The target was a NIPSNAP domain-containing protein from Betaproteobacteria.

Target sequence: MIVEERRYSFQPGKLQVFLQRYAEQGMAVQRQYLPHLLGYYVSEVGPLNQITALWGYPSFSAREQWRAALFADPRWTAFLHEVRPLMTQQECRILKAAPFFEQTLANLLKTDLLPGEDNETSIPQP

Starting nanobody sequence, numbered sequentially along the chain: EVQLVESGGGLVQAGGSLRLSCAASGSDIRPGIQRWYRQAPGKQRELVASIIAGTYTEYVDSVKGRFTISRDNAENTLYLQMNSLKPEDTAVYYCWDNSYSTTGRAYWGQGTQVTVSS

Co-folded model of the target and the binder:
């Protein structure tokens, strides 16, 4: 198992525009290919106008395959064309869980950590 | 819009096998994520298996090596082959598919009952 940390920096005043576009358009498409969103954070102190997103993958090979499928989707590339002009920098790192966190990460990958209000992973019962 | 229809549930003795099907109507399957969930009486729904980008499979530990998720893109059909069934596998099984969503909503089937007698 690996965790990808992605960090995006934005022009002043453009972070909220990105978050709105992502919530409305980008997140649904991205999550159709990448099932393990582990966290999505905005810098509160320190470097401002920055997000940190954490994605889980079972392997580096799975990451390559799933991202290739995502980038073949025209909705994703159209979203990227809208939001990349808002960014000033993109960074990523590939991480492994520390030994004492390995089982916790494995359990997190079995849970949907971001059920939306219109997320249909929970069927209403009659 | 898209409807998902499960079939293949029923009553089976422990150690037996069943194959669940989930047929999608309305549109061709696109790359995305398809899943099987199950819900036993009085319990929360749990993930059983996922297929990602049509090729990568993931399973909950309790079914690993016994269940196989697959799909047939030509028939727009998702399968769950369940072997070495145990009484603990008794539940309503639901298919789930997000490959047709433009709004972040997934589609659910109505469910099919699987009952494993001891």
């Amino acid at each position: 198992m690996i965790v990808e940390e992605r960090r995006y920096s934005f022009q002043p005043g453009k972070l909220q525009v990105f978050l709105q576009r992502y919530a409305e358009q980008g997140m649904a498409v991205q999550r159709q290919y990448l099932p393990h969103l582990l966290g999505y954070y905005v810098s509160e102190v320190g470097p401002l106008n920055q997000i940190t997103a954490l994605w889980g993958y079972p392997s580096f090979s799975a990451r390559e395959q799933w991202r290739a499928a995502l980038f073949a989707d025209p909705r994703w590339t159209a979203f990227l064309h809208e939001v990349r002009p808002l960014m000033t920098q993109q960074e990523c790192r590939i991480l492994k869980a520390a030994p004492f966190f390995e089982q916790t990460l494995a359990n997190l990958l079995k849970t949907d950590l971001l059920p939306g209000e219109d997320n249909e992973t929970s069927i209403p019962q009659p | 819009e898209v409807q998902l229809v499960e079939s293949g549930g029923g009553l089976v003795q422990a150690g037996g096998s069943l194959r669940l099907s989930c047929a999608a109507s309305g549109s061709d399957i696109r790359p995305g994520i398809q899943r099987w969930y199950r819900q036993a009486p009085g319990k929360q729904r749990e993930l059983v298996a996922s297929i990602i980008a049509g090729t990568y499979t993931e399973y909950v530990d309790s079914v690993k090596g016994r269940f196989t998720i697959s799909r047939d893109n030509a028939e727009n059909t998702l399968y769950l082959q369940m072997n070495s069934l145990k009484p603990e596998d008794t539940a309503v099984y639901y298919c789930w598919d997000n490959s047709y969503s433009t709004t972040g909503r997934a589609y659910w089937g109505q469910g099919t009952q699987v009952t494993v007698s001891s």

All structures and binding outcomes described here were predicted by computation rather than measured.

In the first round, Gly104Phe in the binder's CDR3 was inferior to the starting design by the score. The glycine had only grazed Ala28 in a target helix, and the variant could not be placed on the target with confidence. The loop may have lacked room for an aromatic ring or depended on the backbone freedom of glycine.

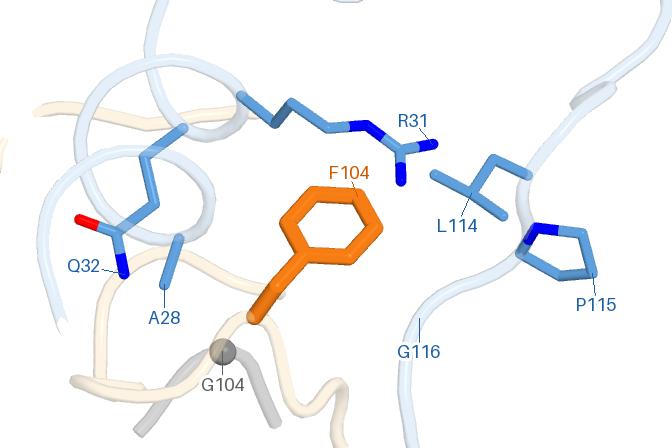
Gly104Phe is shown with target Ala28, Arg31 and Gln32, with the old side chain in gray, the new one in orange and target residues in blue. In every panel, a dashed line is a polar contact in that particular model; some don't hold up in repeat predictions, and the text doesn't count them.

Round 2 introduced Ile52Leu/Tyr56Ser into CDR2 and was far inferior. Binder Ile52 had rested against target Pro35 and Trp66, and Tyr56 against target Pro58 and Trp66, but no reliable complex emerged after the change. Reshaping two side chains around the same tryptophan plausibly disturbed a hydrophobic patch, although their separate effects were unresolved.

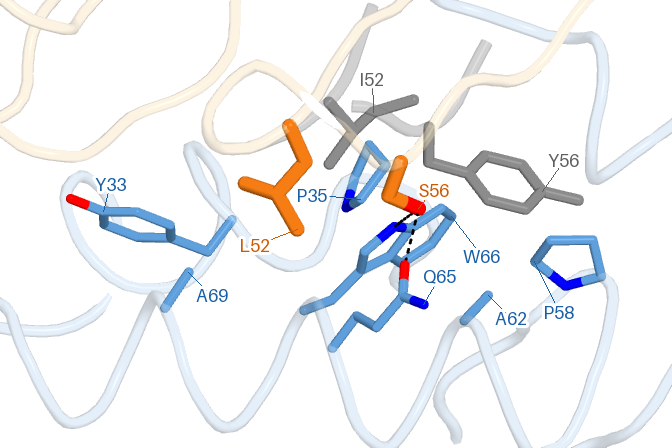
Ile52Leu/Tyr56Ser is shown with target Pro35, Pro58 and Trp66.

Ser99Val in CDR3, tested in round 3, was inferior by the score. The serine had made only marginal contact with target Gln32, and the valine variant had no dependable pose. So small a contact did not explain the result.

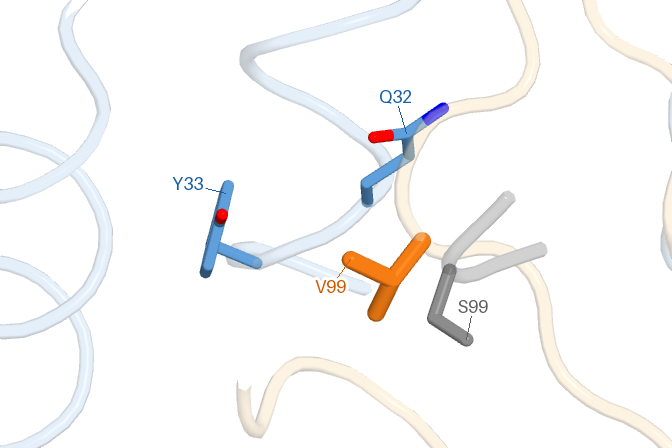
Ser99Val is shown with target Gln32 and Tyr33.

Round 4 changed all three CDRs with Pro31Val/Ala53Pro/Arg105Asn, which proved far inferior and left the starting design as the current lead. Binder Pro31 had brushed target Tyr33, Ala53 had lacked a steady partner, and Arg105 had formed a salt bridge with target Glu120. The variant's placement was uncertain. Either the lost charge or the removal and addition of backbone-restricting prolines could have been responsible.

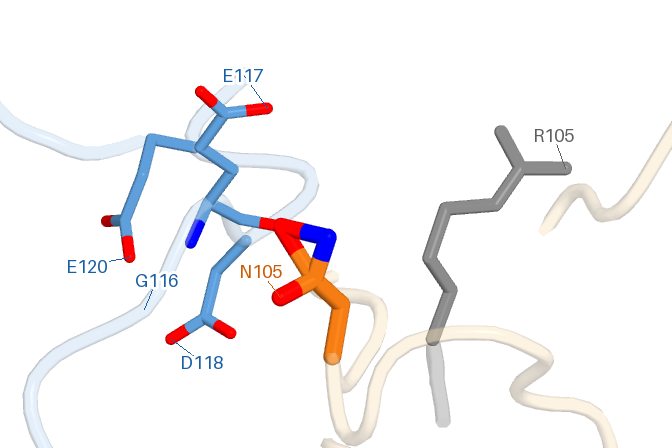
Arg105Asn is shown with target Glu117, Asp118 and Glu120.

In round 5, the CDR3 pair Arg105Lys/Ala106Asn was superior by the score and became the current lead. Lys105 lay against target Glu117, giving up the arginine's salt bridge to Glu120. Whereas Ala106 had scarcely reached target Glu120, Asn106 hydrogen-bonded to the backbone of target Pro115 and made backbone-to-backbone bonds with Glu117 and Asn119. In the binder framework, Tyr94 and Trp108 shifted from target Ile123 to Pro124, and the Trp108 backbone bonded to target Ser122. Together, the substitutions appeared to reseat the target's acidic C-terminal tail, with backbone pairing perhaps outweighing an exposed salt bridge.

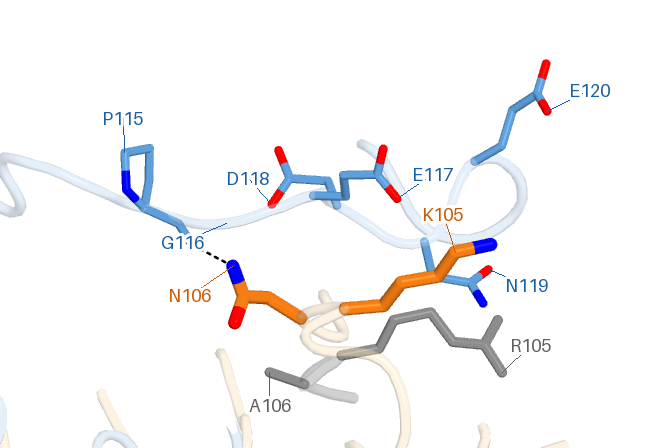
Arg105Lys/Ala106Asn is shown with the target segment from Pro115 to Glu120.

Ser101Asn, the CDR3 substitution of round 6, was inferior to the current lead. Both residues hydrogen-bonded to target Gln32 through their own backbone, so the larger amide added no interaction, and the contacts left the decline unexplained.

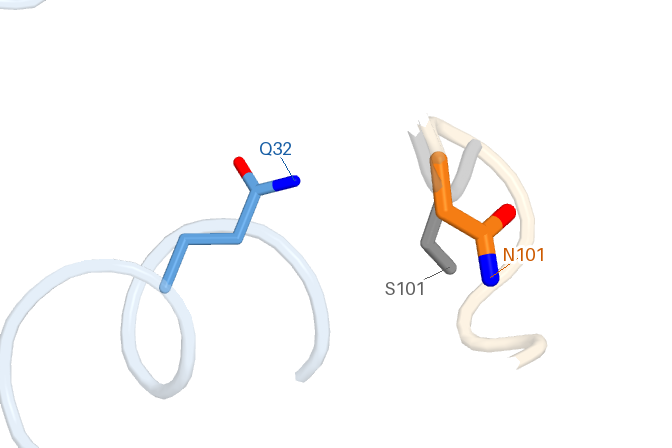
Ser101Asn is shown with target Gln32.

Round 7 placed Ala53Asn in CDR2, and the design was superior and was carried forward. The alanine had lightly touched target Ala69, whereas the asparagine packed against target Tyr33. Its longer reach toward this helical surface may have compensated for the loss of a backbone hydrogen bond between binder Ile33 and target Gln32.

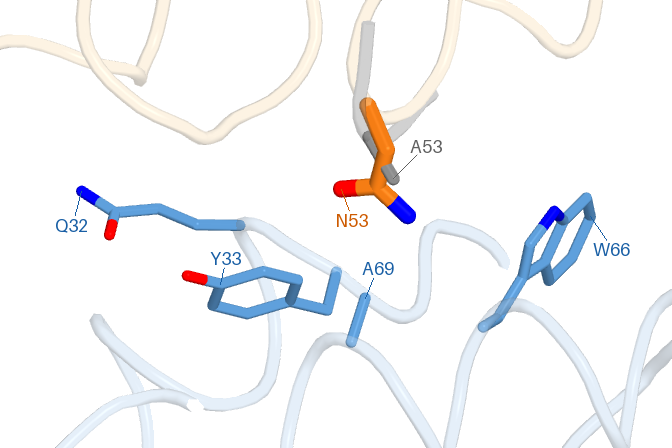
Ala53Asn is shown with target Tyr33, Trp66 and Ala69.

Tyr56Ile/Tyr59Met/Ser101Ala, in round 8, was far inferior by the score. In CDR2, Tyr56 had covered target Pro58, Ala62 and Trp66, while Tyr59 had just reached target Lys110. In CDR3, the Ser101 backbone had bonded to target Gln32. No trustworthy pose was obtained. A branched isoleucine may have fitted poorly beside the tryptophan, but the other substitutions could equally have contributed.

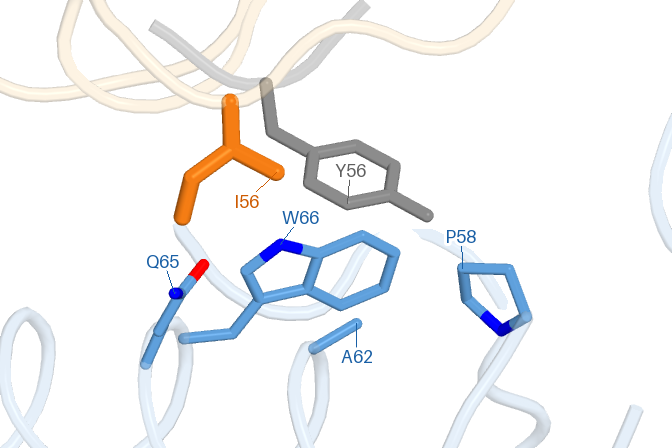
Tyr56Ile is shown with target Pro58, Ala62, Gln65 and Trp66.

Round 9 combined Arg35Phe/Asn98Asp and was also far inferior. Arg35 in CDR1 had formed a salt bridge with target Asp112, and Asn98 in CDR3 had hydrogen-bonded to target Gln32 and the backbone of Arg31. The variant could not be positioned reliably. Phenylalanine cannot pair with a carboxylate as arginine does, and aspartate lacks the amide donor of asparagine, so either substitution might have removed a useful polar contact.

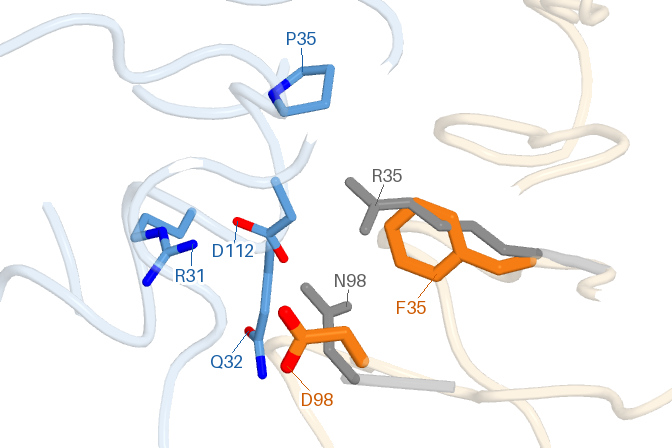
Arg35Phe/Asn98Asp is shown with target Arg31, Gln32 and Asp112, with the variant laid onto the earlier design's pose.

In round 10, Ile29Ser/Gln34Lys/Tyr56Ser was superior by the score, and all three substitutions entered the current lead. Neither CDR1 position, 29 or 34, contacted the target steadily before or after. Ser56 gave up the tyrosine's packing against target Pro58 and Ala62, but stayed against Trp66 and gained a hydrogen bond to it. Binder Arg30 acquired a salt bridge with target Asp73 and settled against target Arg75 despite their like charges. Meanwhile, binder Pro31 lost its packing with target Tyr33, and Asn106 its bond to target Pro115. The benefit could have come from the new serine bond, a repositioned CDR1, or both.

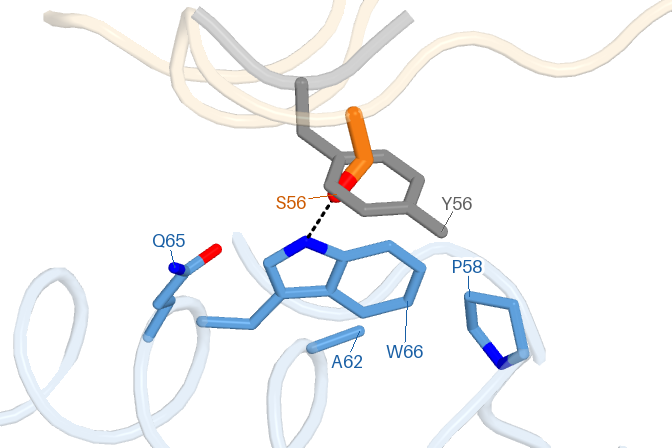
Tyr56Ser is shown with target Pro58, Ala62, Gln65 and Trp66.

Round 11 tested Ile52Leu/Tyr59Glu/Lys105His, which was far inferior. Binder Ile52 had packed against target Pro35 and Trp66, Tyr59 had skimmed target Lys110, and Lys105 had leaned on target Asn119. The prediction yielded no credible arrangement for the variant. Ile52Leu had now appeared in two large declines, suggesting that the patch preferred the shape of isoleucine, although neither round isolated it.

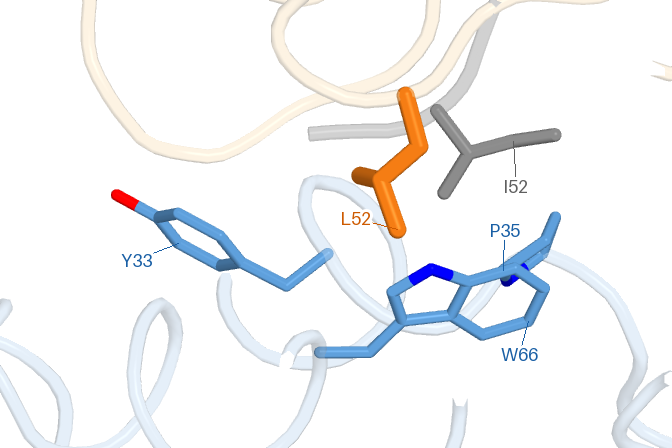
Ile52Leu is shown with target Tyr33, Pro35 and Trp66, with the variant laid onto the earlier design's pose.

Ser56Leu/Tyr59Lys/Ser101Asn followed in round 12 and was far inferior by the score. With the pose unresolved, any explanation rested on the earlier contacts. Leu56 lacked the hydroxyl that had bonded to target Trp66, and Lys59 might have been repelled by nearby target Lys110. Ser101Asn, beside target Gln32, had already been unfavorable alone.

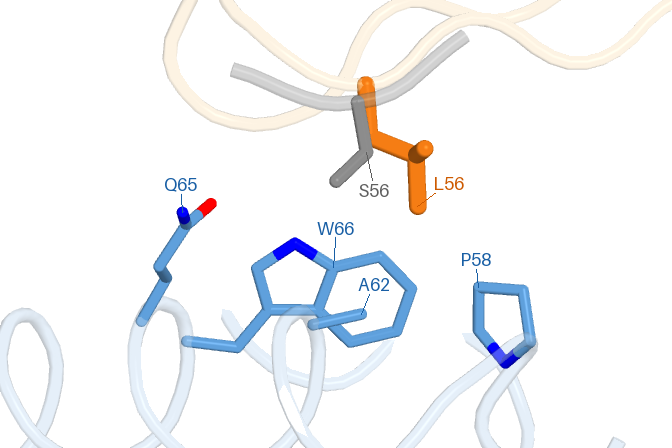
Ser56Leu is shown with target Pro58, Ala62, Gln65 and Trp66.

In round 13, the CDR3 pair Asn98Thr/Tyr107Ser was far inferior to the current lead. Thr98 kept the packing and backbone hydrogen bond with target Gln32 but lost the asparagine's bond to the backbone of target Arg31. Ser107 made no steady contact, whereas the tyrosine had lain against target Asn119. Binder Arg30, Leu47 and Glu58 also lost their packing against target Arg75, Lys110 and His36, respectively. The shorter side chains apparently fell short of their partners, and one or both may have loosened the wider interface.

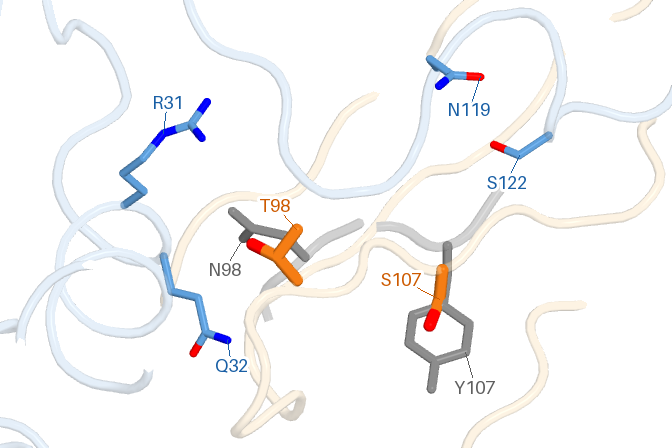
Asn98Thr/Tyr107Ser is shown with target Arg31, Gln32, Asn119 and Ser122.

Round 14 made the single CDR2 substitution Asn53Trp, which was inferior. Asn53 had by then hydrogen-bonded to the backbone of target Tyr33 while packing against Tyr33, Trp66 and Ala69. Tryptophan retained only the packing with Tyr33 and Ala69. Binder Pro31 regained contact with target Tyr33, but Arg30 parted from target Asp73 and Arg75, suggesting that accommodating the bulky indole shifted CDR1.

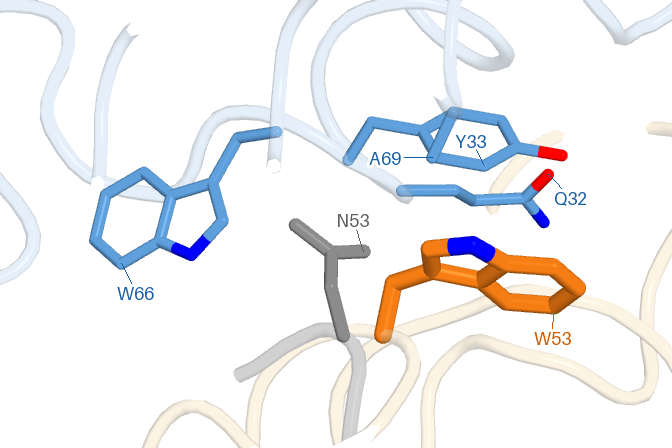
Asn53Trp is shown with target Tyr33, Trp66 and Ala69.

The reversion Asn53Ala in round 15 was comparable by the score, and the current lead kept its asparagine. Ala53 packed only against target Trp66, and binder Ile33 lost its packing with target Tyr33. The asparagine's additional contacts therefore seemed dispensable in this background, and its advantage in round 7 may have depended on the surrounding sequence.

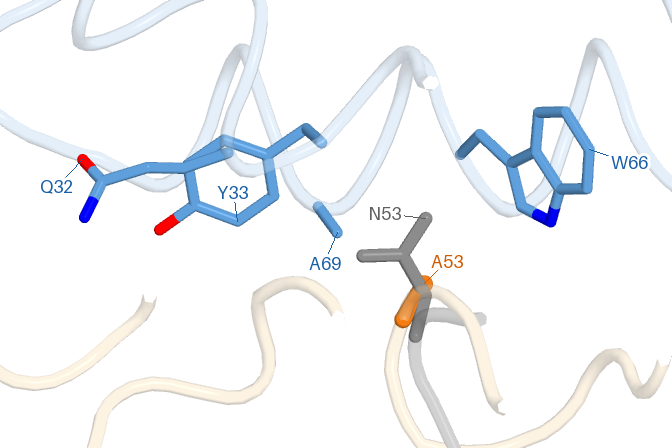
Asn53Ala is shown with target Tyr33, Trp66 and Ala69.

Round 16 restored two starting residues through Ser56Tyr/Lys105Arg and was inferior. Tyr56 again covered target Pro58, Ala62 and Trp66, but without the serine's hydrogen bond. Arg105 exchanged the lysine's packing against target Asn119 for a salt bridge with Glu117 and a bond to the Asp118 backbone. Binder Trp108 gained packing against target Asp118, while Ile33 and Glu58 lost theirs against target Tyr33 and His36. The larger side chains may have made their local gains at the expense of the fit elsewhere.

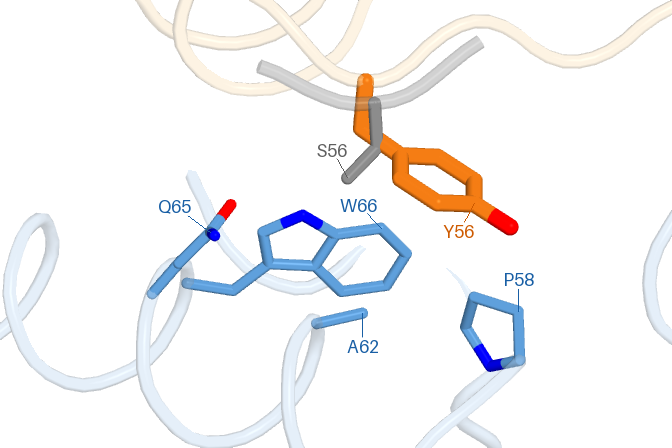
Ser56Tyr is shown with target Pro58, Ala62, Gln65 and Trp66.

In round 17, Ser99Arg/Ser101Asn in CDR3 was far inferior by the score. Arg99 remained at the fringe of target Gln32, and Asn101 preserved the backbone bond to it, while binder Trp108 lost its bond to target Ser122. Ser101Asn was a plausible contributor given round 6, but the contacts did not account for the size of the decline.

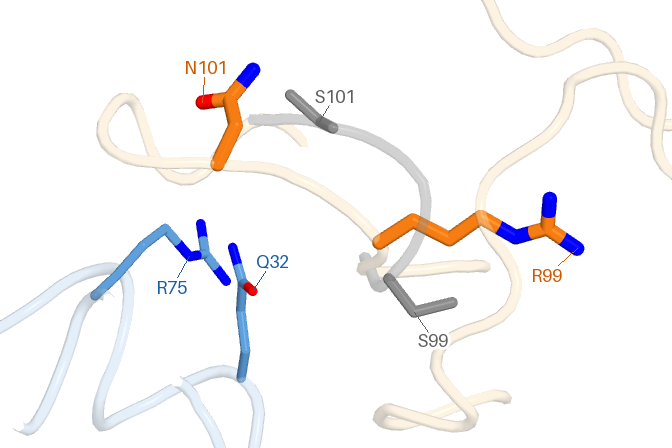
Ser99Arg/Ser101Asn is shown with target Gln32 and Arg75, with the old binder laid onto the new pose.

The best design overall was that of round 10, carrying Ile29Ser/Gln34Lys/Ala53Asn/Tyr56Ser/Arg105Lys/Ala106Asn. It was far superior to the starting nanobody by the score, and its interface was predicted with confidence.

Final sequence: EVQLVESGGGLVQAGGSLRLSCAASGSDSRPGIKRWYRQAPGKQRELVASIINGTSTEYVDSVKGRFTISRDNAENTLYLQMNSLKPEDTAVYYCWDNSYSTTGKNYWGQGTQVTVSS

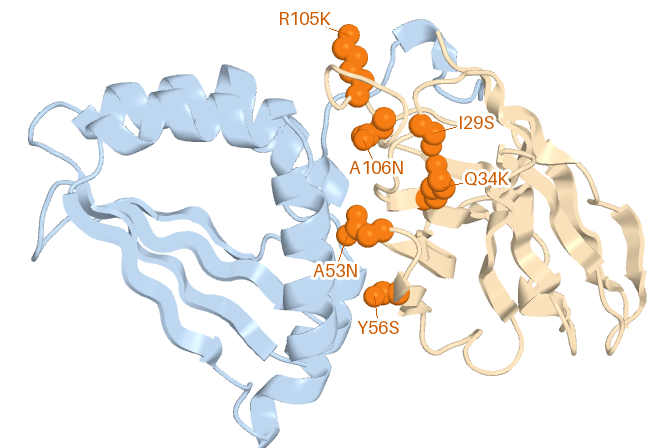
The final complex is shown with the target in pale blue, the binder in pale orange and the side chains that differ from the start as orange spheres.

Taken together, the predictions favored a binder that engaged three main regions of the target. At the patch around target Pro35 and Trp66, they favored hydrophobic isoleucine at binder position 52, a small hydrogen-bonding serine at 56, and a compact asparagine or alanine at 53. At the target helix bearing Arg31 and Gln32, they favored the amide of binder Asn98, with serines at 99 and 101 and glycine at 104. Along the acidic tail, they favored binder Lys105 with Asn106, whose backbone paired with the target's, supported by aromatic Tyr107 and Trp108. Salt bridges from binder Arg30 and Asp61 to target Asp73 and Lys110, respectively, completed the modelled interface but were not probed directly.

The clearest substitutions to avoid were Asn53Trp, Ser99Val, Ser101Asn and Gly104Phe, each of which enlarged a side chain and was inferior alone. Leucine at binder position 52, isoleucine or leucine at 56, and replacements of Arg35, Tyr59, Asn98 or Tyr107 were tested only in combinations, so the case against each was less certain. Overall, the predictions favored compact side chains and well-placed hydrogen bonds around a preserved hydrophobic contact over added bulk.